Designing a nanobody against a Kutzneria RES domain-containing protein

The binder covered a mixed surface on its target, a RES domain-containing protein from Kutzneria: loops bearing prolines, a tryptophan and charged side chains, neighbouring strands, and a helical patch of aromatic and acidic residues.

Target sequence: MRVRCVRAARVVDGVALEDSPWIRIGAEYVVISLMMDSNRRAMLQVVDEARPDPGWFDAEMFETTSTRIPPNWSARVRGTGVIEFAPARWLDDGFWERFYDDERVAVAVFREDLEVILSDSAFVDPHQGTGIEAPSG

Starting nanobody: EVQLVESGGGLVQPGGSLRLSCAASGFTFSKHGMSWVRQAPGKGLEWVSYINPKSNWTNYADSVKGRFTISRDNSKNTLYLQMNSLRAEDTASYYCAREGRYFSYFDVWGQGTLVTVSS

Backbone model:
């Protein structure tokens, strides 16, 4: 799944920045996780190949440029109304805390599952991929 | 309890240099990405530079690229901005800002330090 940034990053306290350290207007990003929070806000976790760390952003910042769902995503619904799509091992409680703390196993799991997503996002399947992707440019 | 305190602002001539510091306290500094954000008189906020927790990735606004250098010392809980080849349009209050651990937006701000570039 790929998206293009179409508006500026939202900041805490409602102050929008014209430029962002993480996301550039007009740039395309790979979606590695998706979440609907308990307030019905959709959040995308995105990467680009130049940036080592993933980031979470409001889905309202983006438009979809490829609709293909990553092949290793699982879905989870929580009793709070949170809906999550990500590689199953990233959904385990405490995974992101361990990753940001540089736990060796969590970092390796992240890189392994990320490589599956990145490899899939680079391909247009001649039999199926064009039916979901919107290659309008 | 979470605090960011900027210092090192002042009056400088065009073409001059300044180094800003930001002292962090009340949180684990090394686990957060950090930015400098500035506000020129009568203008909105402008992001200036970013450095990730490990200092192995930086980014700059086009207006400062090649002139400004962000760095951090995680052992001293301090963020730095080296500003070279200063111009009148660099006149602003400069704020230190903390990136949240999970959501990529700024959740803590300092009070700012004023930089005036004037002949």
């Amino acid at each position: 799944m790929r998206v293009r940034c179409v508006r500026a990053a939202r900041v805490v306290d409602g102050v929008a920045l014209e430029d962002s350290p993480w996301i550039r207007i007009g740039a395309e990003y790979v979606v590695i996780s998706l979440m609907m929070d308990s307030n019905r806000r959709a959040m995308l976790q995105v990467v680009d190949e130049a940036r080592p760390d993933p980031g979470w952003f409001d889905a309202e910042m983006f438009e979809t440029t490829s609709t293909r769902i990553p092949p290793n995503w699982s879905a989870r619904v929580r009793g709070t109304g949170v809906i999550e799509f990500a590689p199953a091992r990233w959904l385990d409680d405490g995974f992101w805390e361990r990753f940001y703390d540089d736990e060796r196993v969590a970092v390796a799991v992240f890189r392994e599952d990320l490589e599956v997503i990145l490899s899939d996002s680079a391909f247009v399947d001649p039999h199926q991929g064009t039916g979901i992707e919107a290659p309008s440019g | 309890e979470v605090q960011l305190v900027e210092s090192g602002g002042g009056l400088v001539q065009p073409g001059g240099s300044l180094r800003l510091s930001c002292a962090a306290s009340g949180f684990t500094f090394s686990k957060h990405g950090m930015s400098w954000v500035r506000q020129a008189p009568g203008k909105g906020l402008e992001w200036v530079s970013y450095i990730n927790p490990k200092s192995n990735w930086t980014n700059y606004a086009d207006s400062v690229k090649g002139r400004f250098t962000i760095s951090r010392d995680n052992s001293k809980n301090t963020l730095y901005l080296q500003m070279n080849s200063l111009r009148a349009e660099d006149t602003a209050s400069y704020y230190c800002a903390r990136e949240g651990r999970y959501f990529s937006y700024f959740d803590v701000w300092g009070q700012g330090t004023l930089v005036t570039v004037s002949s």

All structures and effects on binding were computed by a predictive model, not measured. Numbering is sequential along each chain and follows no antibody scheme. Each candidate was made from, and compared with, the best design so far, called the working design.

1. Pro53Ser, Trp57Lys and Tyr102Lys changed the binder's CDR2 and CDR3 loops. Pro53 had grazed target Asp53, Trp57 had engaged target Ala50 through Pro52, and Tyr102 had met target Trp96, Glu97 and Tyr100. The prediction read as a large loss in affinity. No reliable pose emerged, but lysines plausibly substituted poorly for broad aromatic faces.

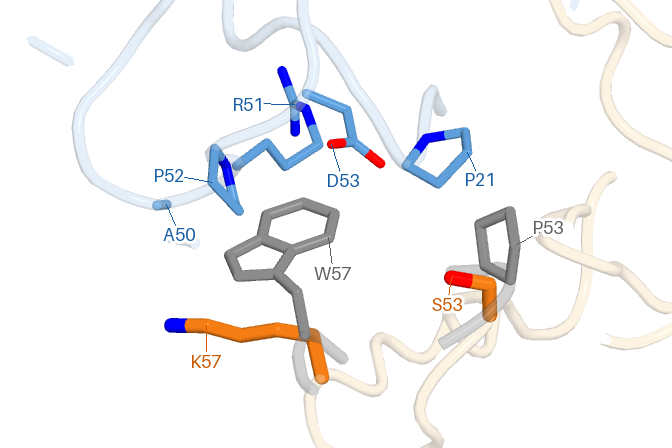
Trp57Lys and Pro53Ser near target Ala50 through Asp53, with old side chains gray, new ones orange and target residues blue. In every panel, a dashed line is a polar contact in that particular model; the discussion ignores those that don't recur across predictions.

2. Phe103Ile and Ser104Gly altered CDR3. Phe103 had rested on target Met35, Met43 and Trp56, while Ser104 had touched target Trp22 and Phe57 and shared a backbone hydrogen bond with Trp56. Against the working design, the pair conferred greatly diminished predicted binding. Its placement was uncertain; glycine may have made the loop too flexible.

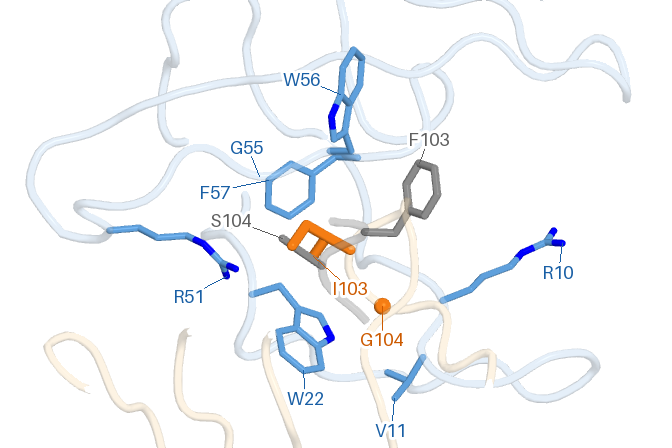
Phe103Ile and Ser104Gly beside target Trp22, Trp56 and Phe57.

3. Ser55Gly, at a CDR2 position without steady contact, accompanied Glu99Asp and Tyr102Phe in CDR3. Glu99 had hydrogen-bonded to target Trp22 and formed a salt bridge with Arg51; Tyr102 had hydrogen-bonded to target Glu97. The modelled grip loosened. New contacts could not be assigned, though a shorter acid and a missing hydroxyl could have cost those bonds.

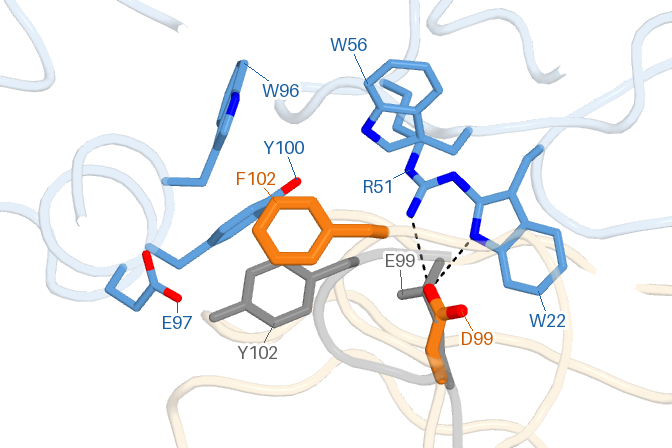
Tyr102Phe and Glu99Asp with target Trp22, Arg51 and Glu97.

4. Tyr50Ile, Asn52Ser and Ser104Thr replaced residues that had contacted target Pro21, Asp53 and Trp56, respectively. Predicted binding worsened. With no dependable pose, the cause remained unclear.

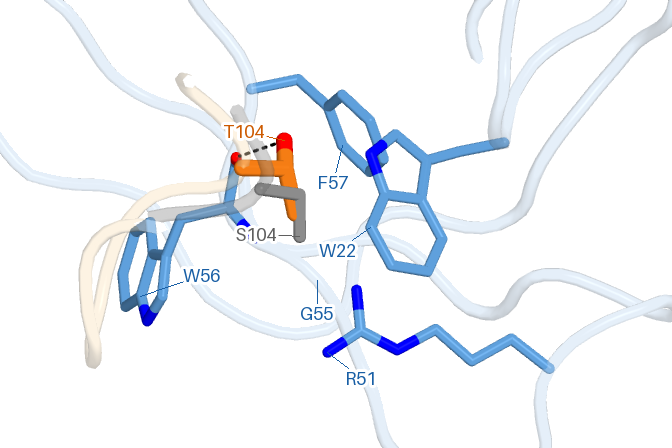
Ser104Thr among target Trp22, Trp56 and Phe57.

5. Tyr50Phe, Asn59Gly and Asp107Ile came together. Tyr50 had leaned on target Pro21, Asn59 had hydrogen-bonded to that proline's backbone, and Asp107 had brushed target Val12. This form was predicted to grip far less tightly. Its geometry was unresolved, but removing the asparagine's bond may have contributed.

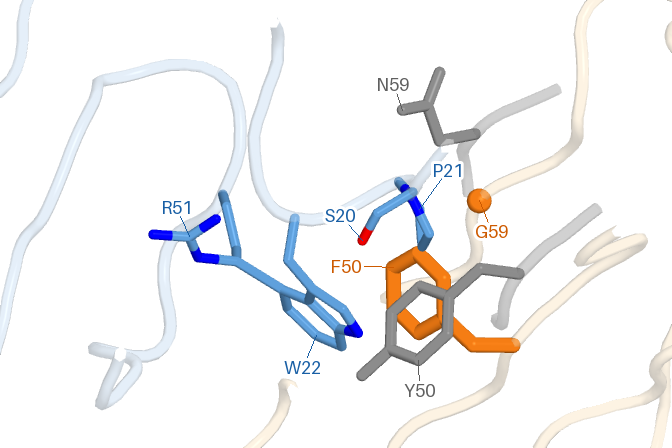
Tyr50Phe and Asn59Gly near target Pro21 and Trp22.

6. Glu99Met and Tyr102Trp replaced the binder's partner for target Trp22 and Arg51 and its ring on the helical patch. The model indicated a probable loss in affinity. It gave no trustworthy pose, though uncharged methionine could not have kept the salt bridge.

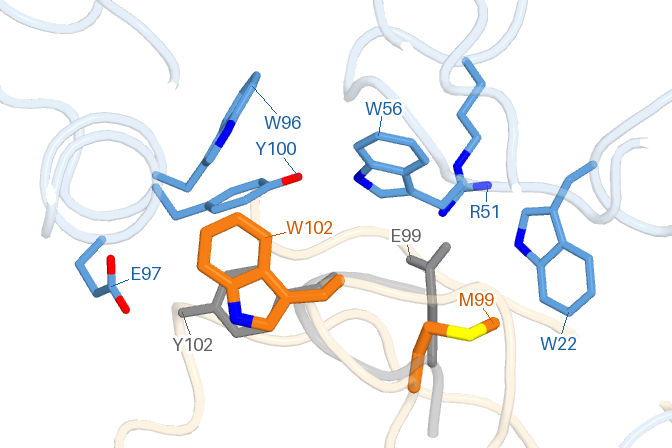
Tyr102Trp and Glu99Met with target Trp22, Arg51 and Trp96.

7. Asn52Tyr, Lys54Tyr and Arg101Val replaced a hydrogen-bond partner of target Asp53 and salt-bridge partners of target Asp102 and Asp101, respectively. Relative to the working design, computed binding was much diminished. The binder could not be placed reliably; losing positive charges beside an acidic patch was one possible cause.

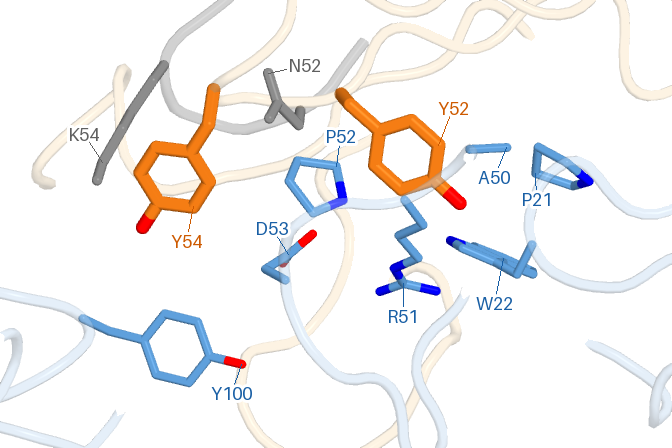
Asn52Tyr and Lys54Tyr near target Asp53 and Tyr100.

8. Ser35Gly in CDR1 and Pro53Ala in CDR2 trimmed residues that had only skimmed target Pro21 and Asp53. The predicted grip tightened, and this candidate became the working design. Neither new residue made steady contact, but binder Ser104 gained a hydrogen bond to target Arg51, suggesting that the loops had settled differently.

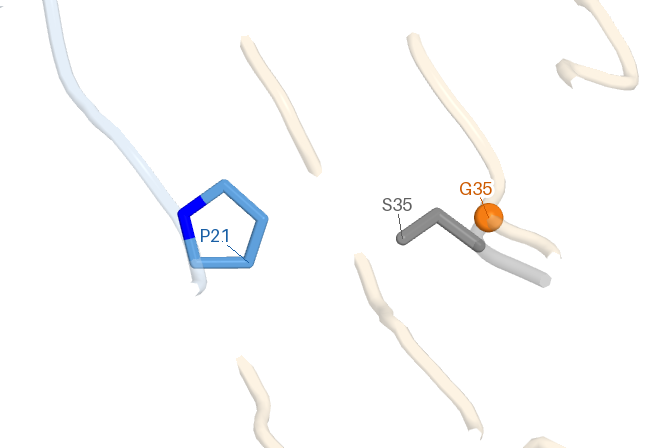
Ser35Gly beside target Pro21.

9. Lys31His in CDR1 joined Arg101Trp and Phe103Glu in CDR3. Lys31 had been grazing target Asp101, Arg101 had formed a salt bridge with it, and Phe103 had covered target Met35, Met43 and Trp56. Predicted binding improved, and all three replacements were carried forward. His31 lay against target Glu97 and Tyr100 and hydrogen-bonded to Asp101. Trp101 covered target Trp96, Glu97 and Tyr100, while Glu103 still touched target Met43 and formed salt bridges with Arg10 and Arg41. Binder Tyr50 gained a hydrogen bond to target Arg51 as Ser104 lost its own, and binder Tyr102 left target Tyr100. Rings probably suited the aromatic helix, and an acid the arginines, although no replacement was tested alone.

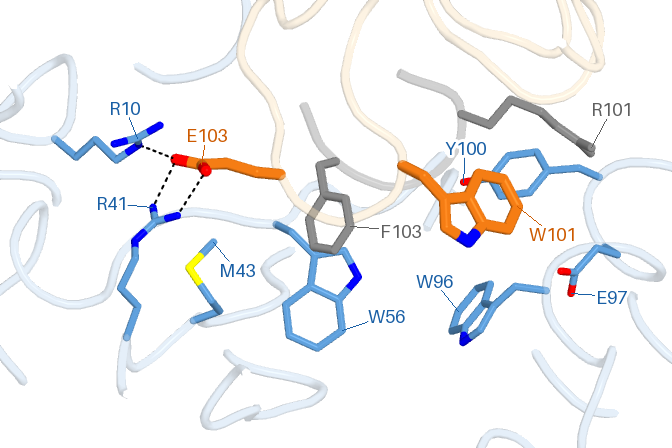
Phe103Glu and Arg101Trp with target Arg10, Arg41, Trp96 and Tyr100.

10. Tyr102Asn and Ser104Trp changed a tyrosine by then only skimming the target's strands and the serine against target Trp22 and Phe57. This form gripped far less tightly in the model. Asn102 hydrogen-bonded to target Trp56, and Trp104 kept the serine's contacts while reaching target Ser20. However, binder Glu103 lost target Arg10 and Met43, so the new contacts may have displaced the residue between them.

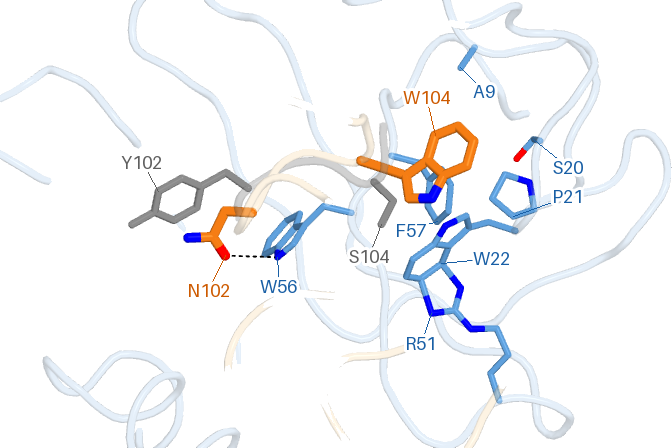
Ser104Trp and Tyr102Asn among target Ser20, Trp22 and Trp56.

11. Asn52Glu, Asn59Thr and Glu99Arg replaced hydrogen-bond partners of target Asp53, Pro21 and Trp22, respectively. The computed verdict was a probable loss in affinity. Glu52 paired with target Arg51 but sat near the like-charged Asp53, Thr59 merely touched target Pro21, and Arg99 bonded to the backbone of target Trp56. Repulsion and lost bonds, including binder Glu103's bridge to target Arg10, may have outweighed the gains.

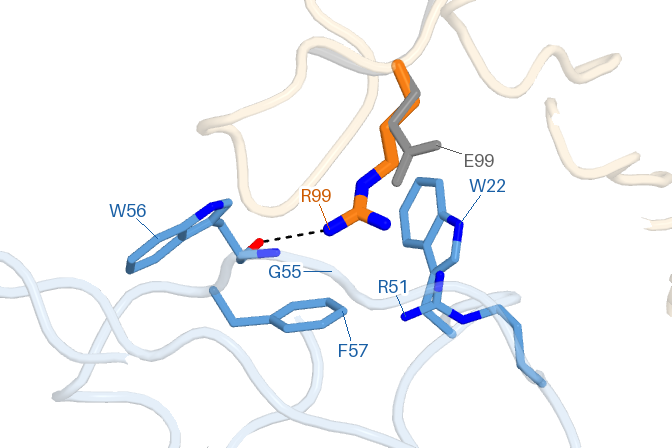
Glu99Arg near target Trp22, Arg51 and Trp56.

12. Asn56Lys, Ser104Gly and Tyr105Ser were combined. Asn56 had rested on target Pro52, Ser104 had paired with the backbone of target Trp56, and Tyr105 had brushed target Arg10 and Trp22. Compared with the working design, they conferred sharply diminished predicted binding. No convincing pose resulted; a floppier CDR3 was again a possible explanation.

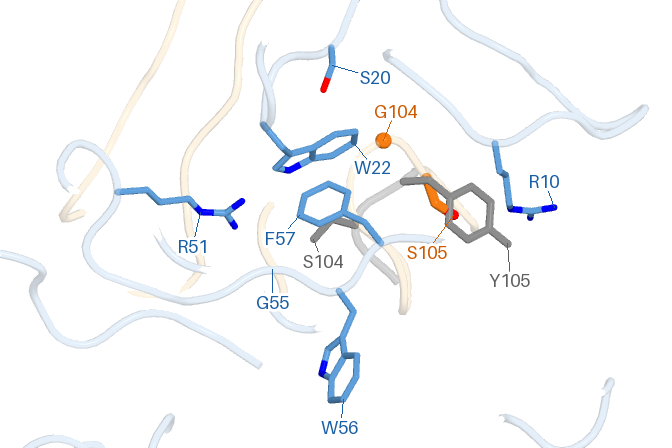
Ser104Gly and Tyr105Ser, laid onto the earlier design's pose, near target Arg10, Trp22 and Trp56.

13. Glu99Asp, Trp101Arg and Tyr105Glu altered the acid bridging to target Arg51, the ring on the target helix, and a marginal contact. The modelled grip slackened. Asp99 kept target Trp22 but lost Arg51, Arg101 paired with target Glu97 but left Trp96, and Glu105 stayed marginal. Binder Glu103 also lost target Arg10. Shorter reach and reduced aromatic packing were plausible causes.

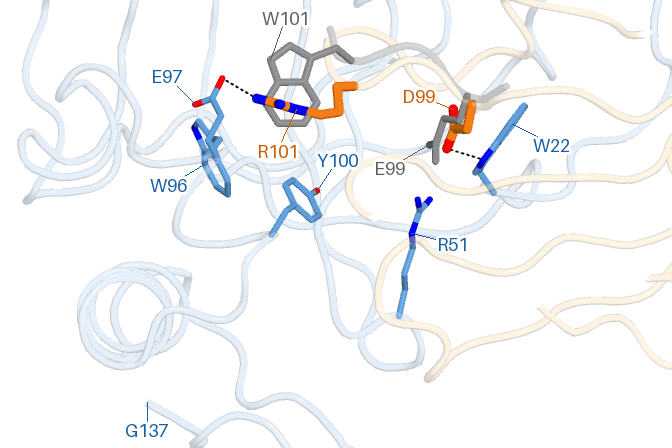
Trp101Arg and Glu99Asp with target Trp22, Arg51, Trp96 and Glu97.

14. Tyr50Phe and Lys54Phe changed CDR2. Tyr50 had hydrogen-bonded to target Arg51, while Lys54 had lain along target Phe99 and Tyr100, bonding to the former's backbone and pairing with Asp102. Predicted binding worsened greatly. The pose was undetermined, but phenylalanine side chains could have supplied none of those polar bonds.

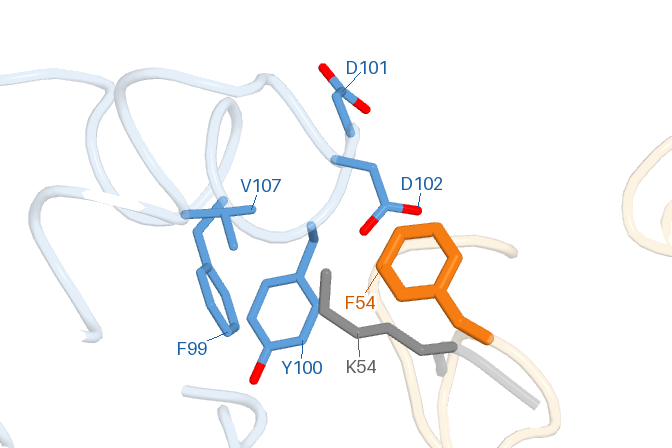
Lys54Phe, laid onto the earlier design's pose, near target Phe99, Tyr100 and Asp102.

15. Glu99Met and Glu103Gln neutralised the acids paired with target Arg51, Arg10 and Arg41. This form was expected to grip much less tightly. Met99 retained only packing against target Trp22, and Gln103 made just glancing contacts. Because glutamine is nearly glutamate's size, that retreat suggested a role for charge, though the replacements' effects could not be separated.

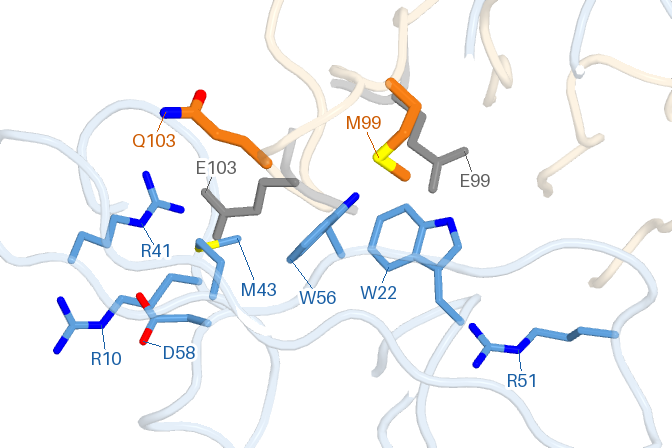
Glu103Gln and Glu99Met with target Arg10, Trp22, Arg41 and Arg51.

16. Asn52Leu, Glu103Ser and Phe106Ile came together. Asn52 had bonded to target Asp53, Glu103 had bridged target Arg10 and Arg41, and Phe106 had pressed against target Pro21 and Trp22. The prediction pointed to a large loss in affinity. Leu52 touched target Arg51 through Asp53 without a hydrogen bond, Ser103 scarcely reached the surface, and Ile106 shifted to target Val11. Lost polar bonds and aromatic packing probably both mattered.

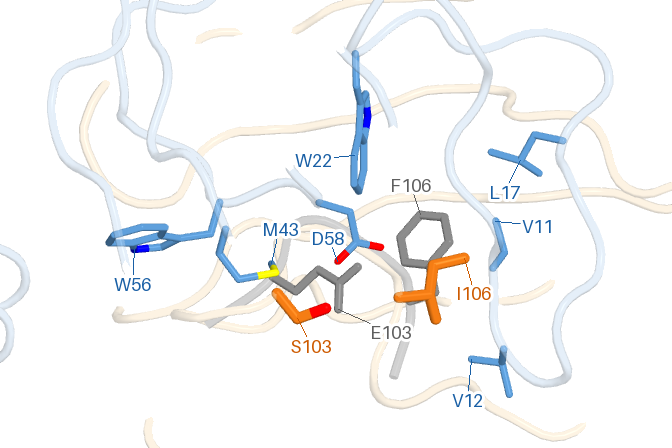
Glu103Ser and Phe106Ile near target Val11, Trp22 and Met43.

The best design overall was candidate 9, carrying Lys31His, Ser35Gly, Pro53Ala, Arg101Trp and Phe103Glu. It had a confidently modelled interface and was predicted to bind far better than the starting nanobody.

Final sequence: EVQLVESGGGLVQPGGSLRLSCAASGFTFSHHGMGWVRQAPGKGLEWVSYINAKSNWTNYADSVKGRFTISRDNSKNTLYLQMNSLRAEDTASYYCAREGWYESYFDVWGQGTLVTVSS

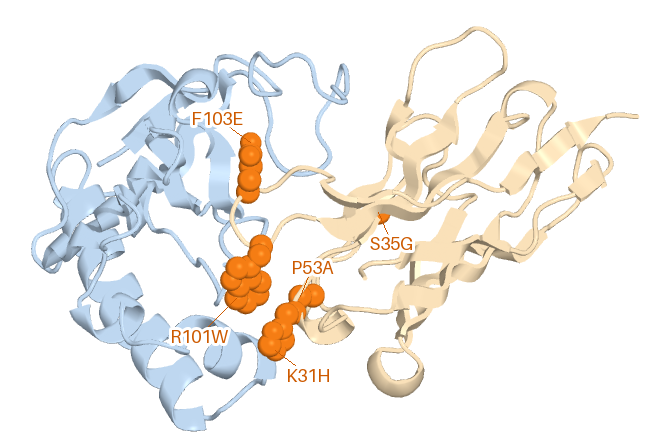
The final complex, with the target pale blue, the binder pale orange and side chains that differ from the start as orange spheres.

Since replacements always came in groups, preferences at single positions remained inferences. The predictions favored glutamates at binder positions 99 and 103, the former reaching target Trp22 and Arg51, the latter Arg10 and Arg41. They favored rings, His31 and Trp101, against the target helix, with binder Lys54 meeting target Asp102. Binder Trp47, Tyr50, Trp57 and Phe106 covered the proline-bearing loops, supported by hydrogen bonds from Tyr50, Asn52 and Asn59. Small residues suited binder positions 35 and 53, and serine suited 104, where every candidate with glycine, threonine or tryptophan fared worse. The predictions argued against shortening or neutralising the glutamates, placing an acid beside target Asp53, and exchanging the CDR2 hydrogen-bond partners for hydrophobic side chains.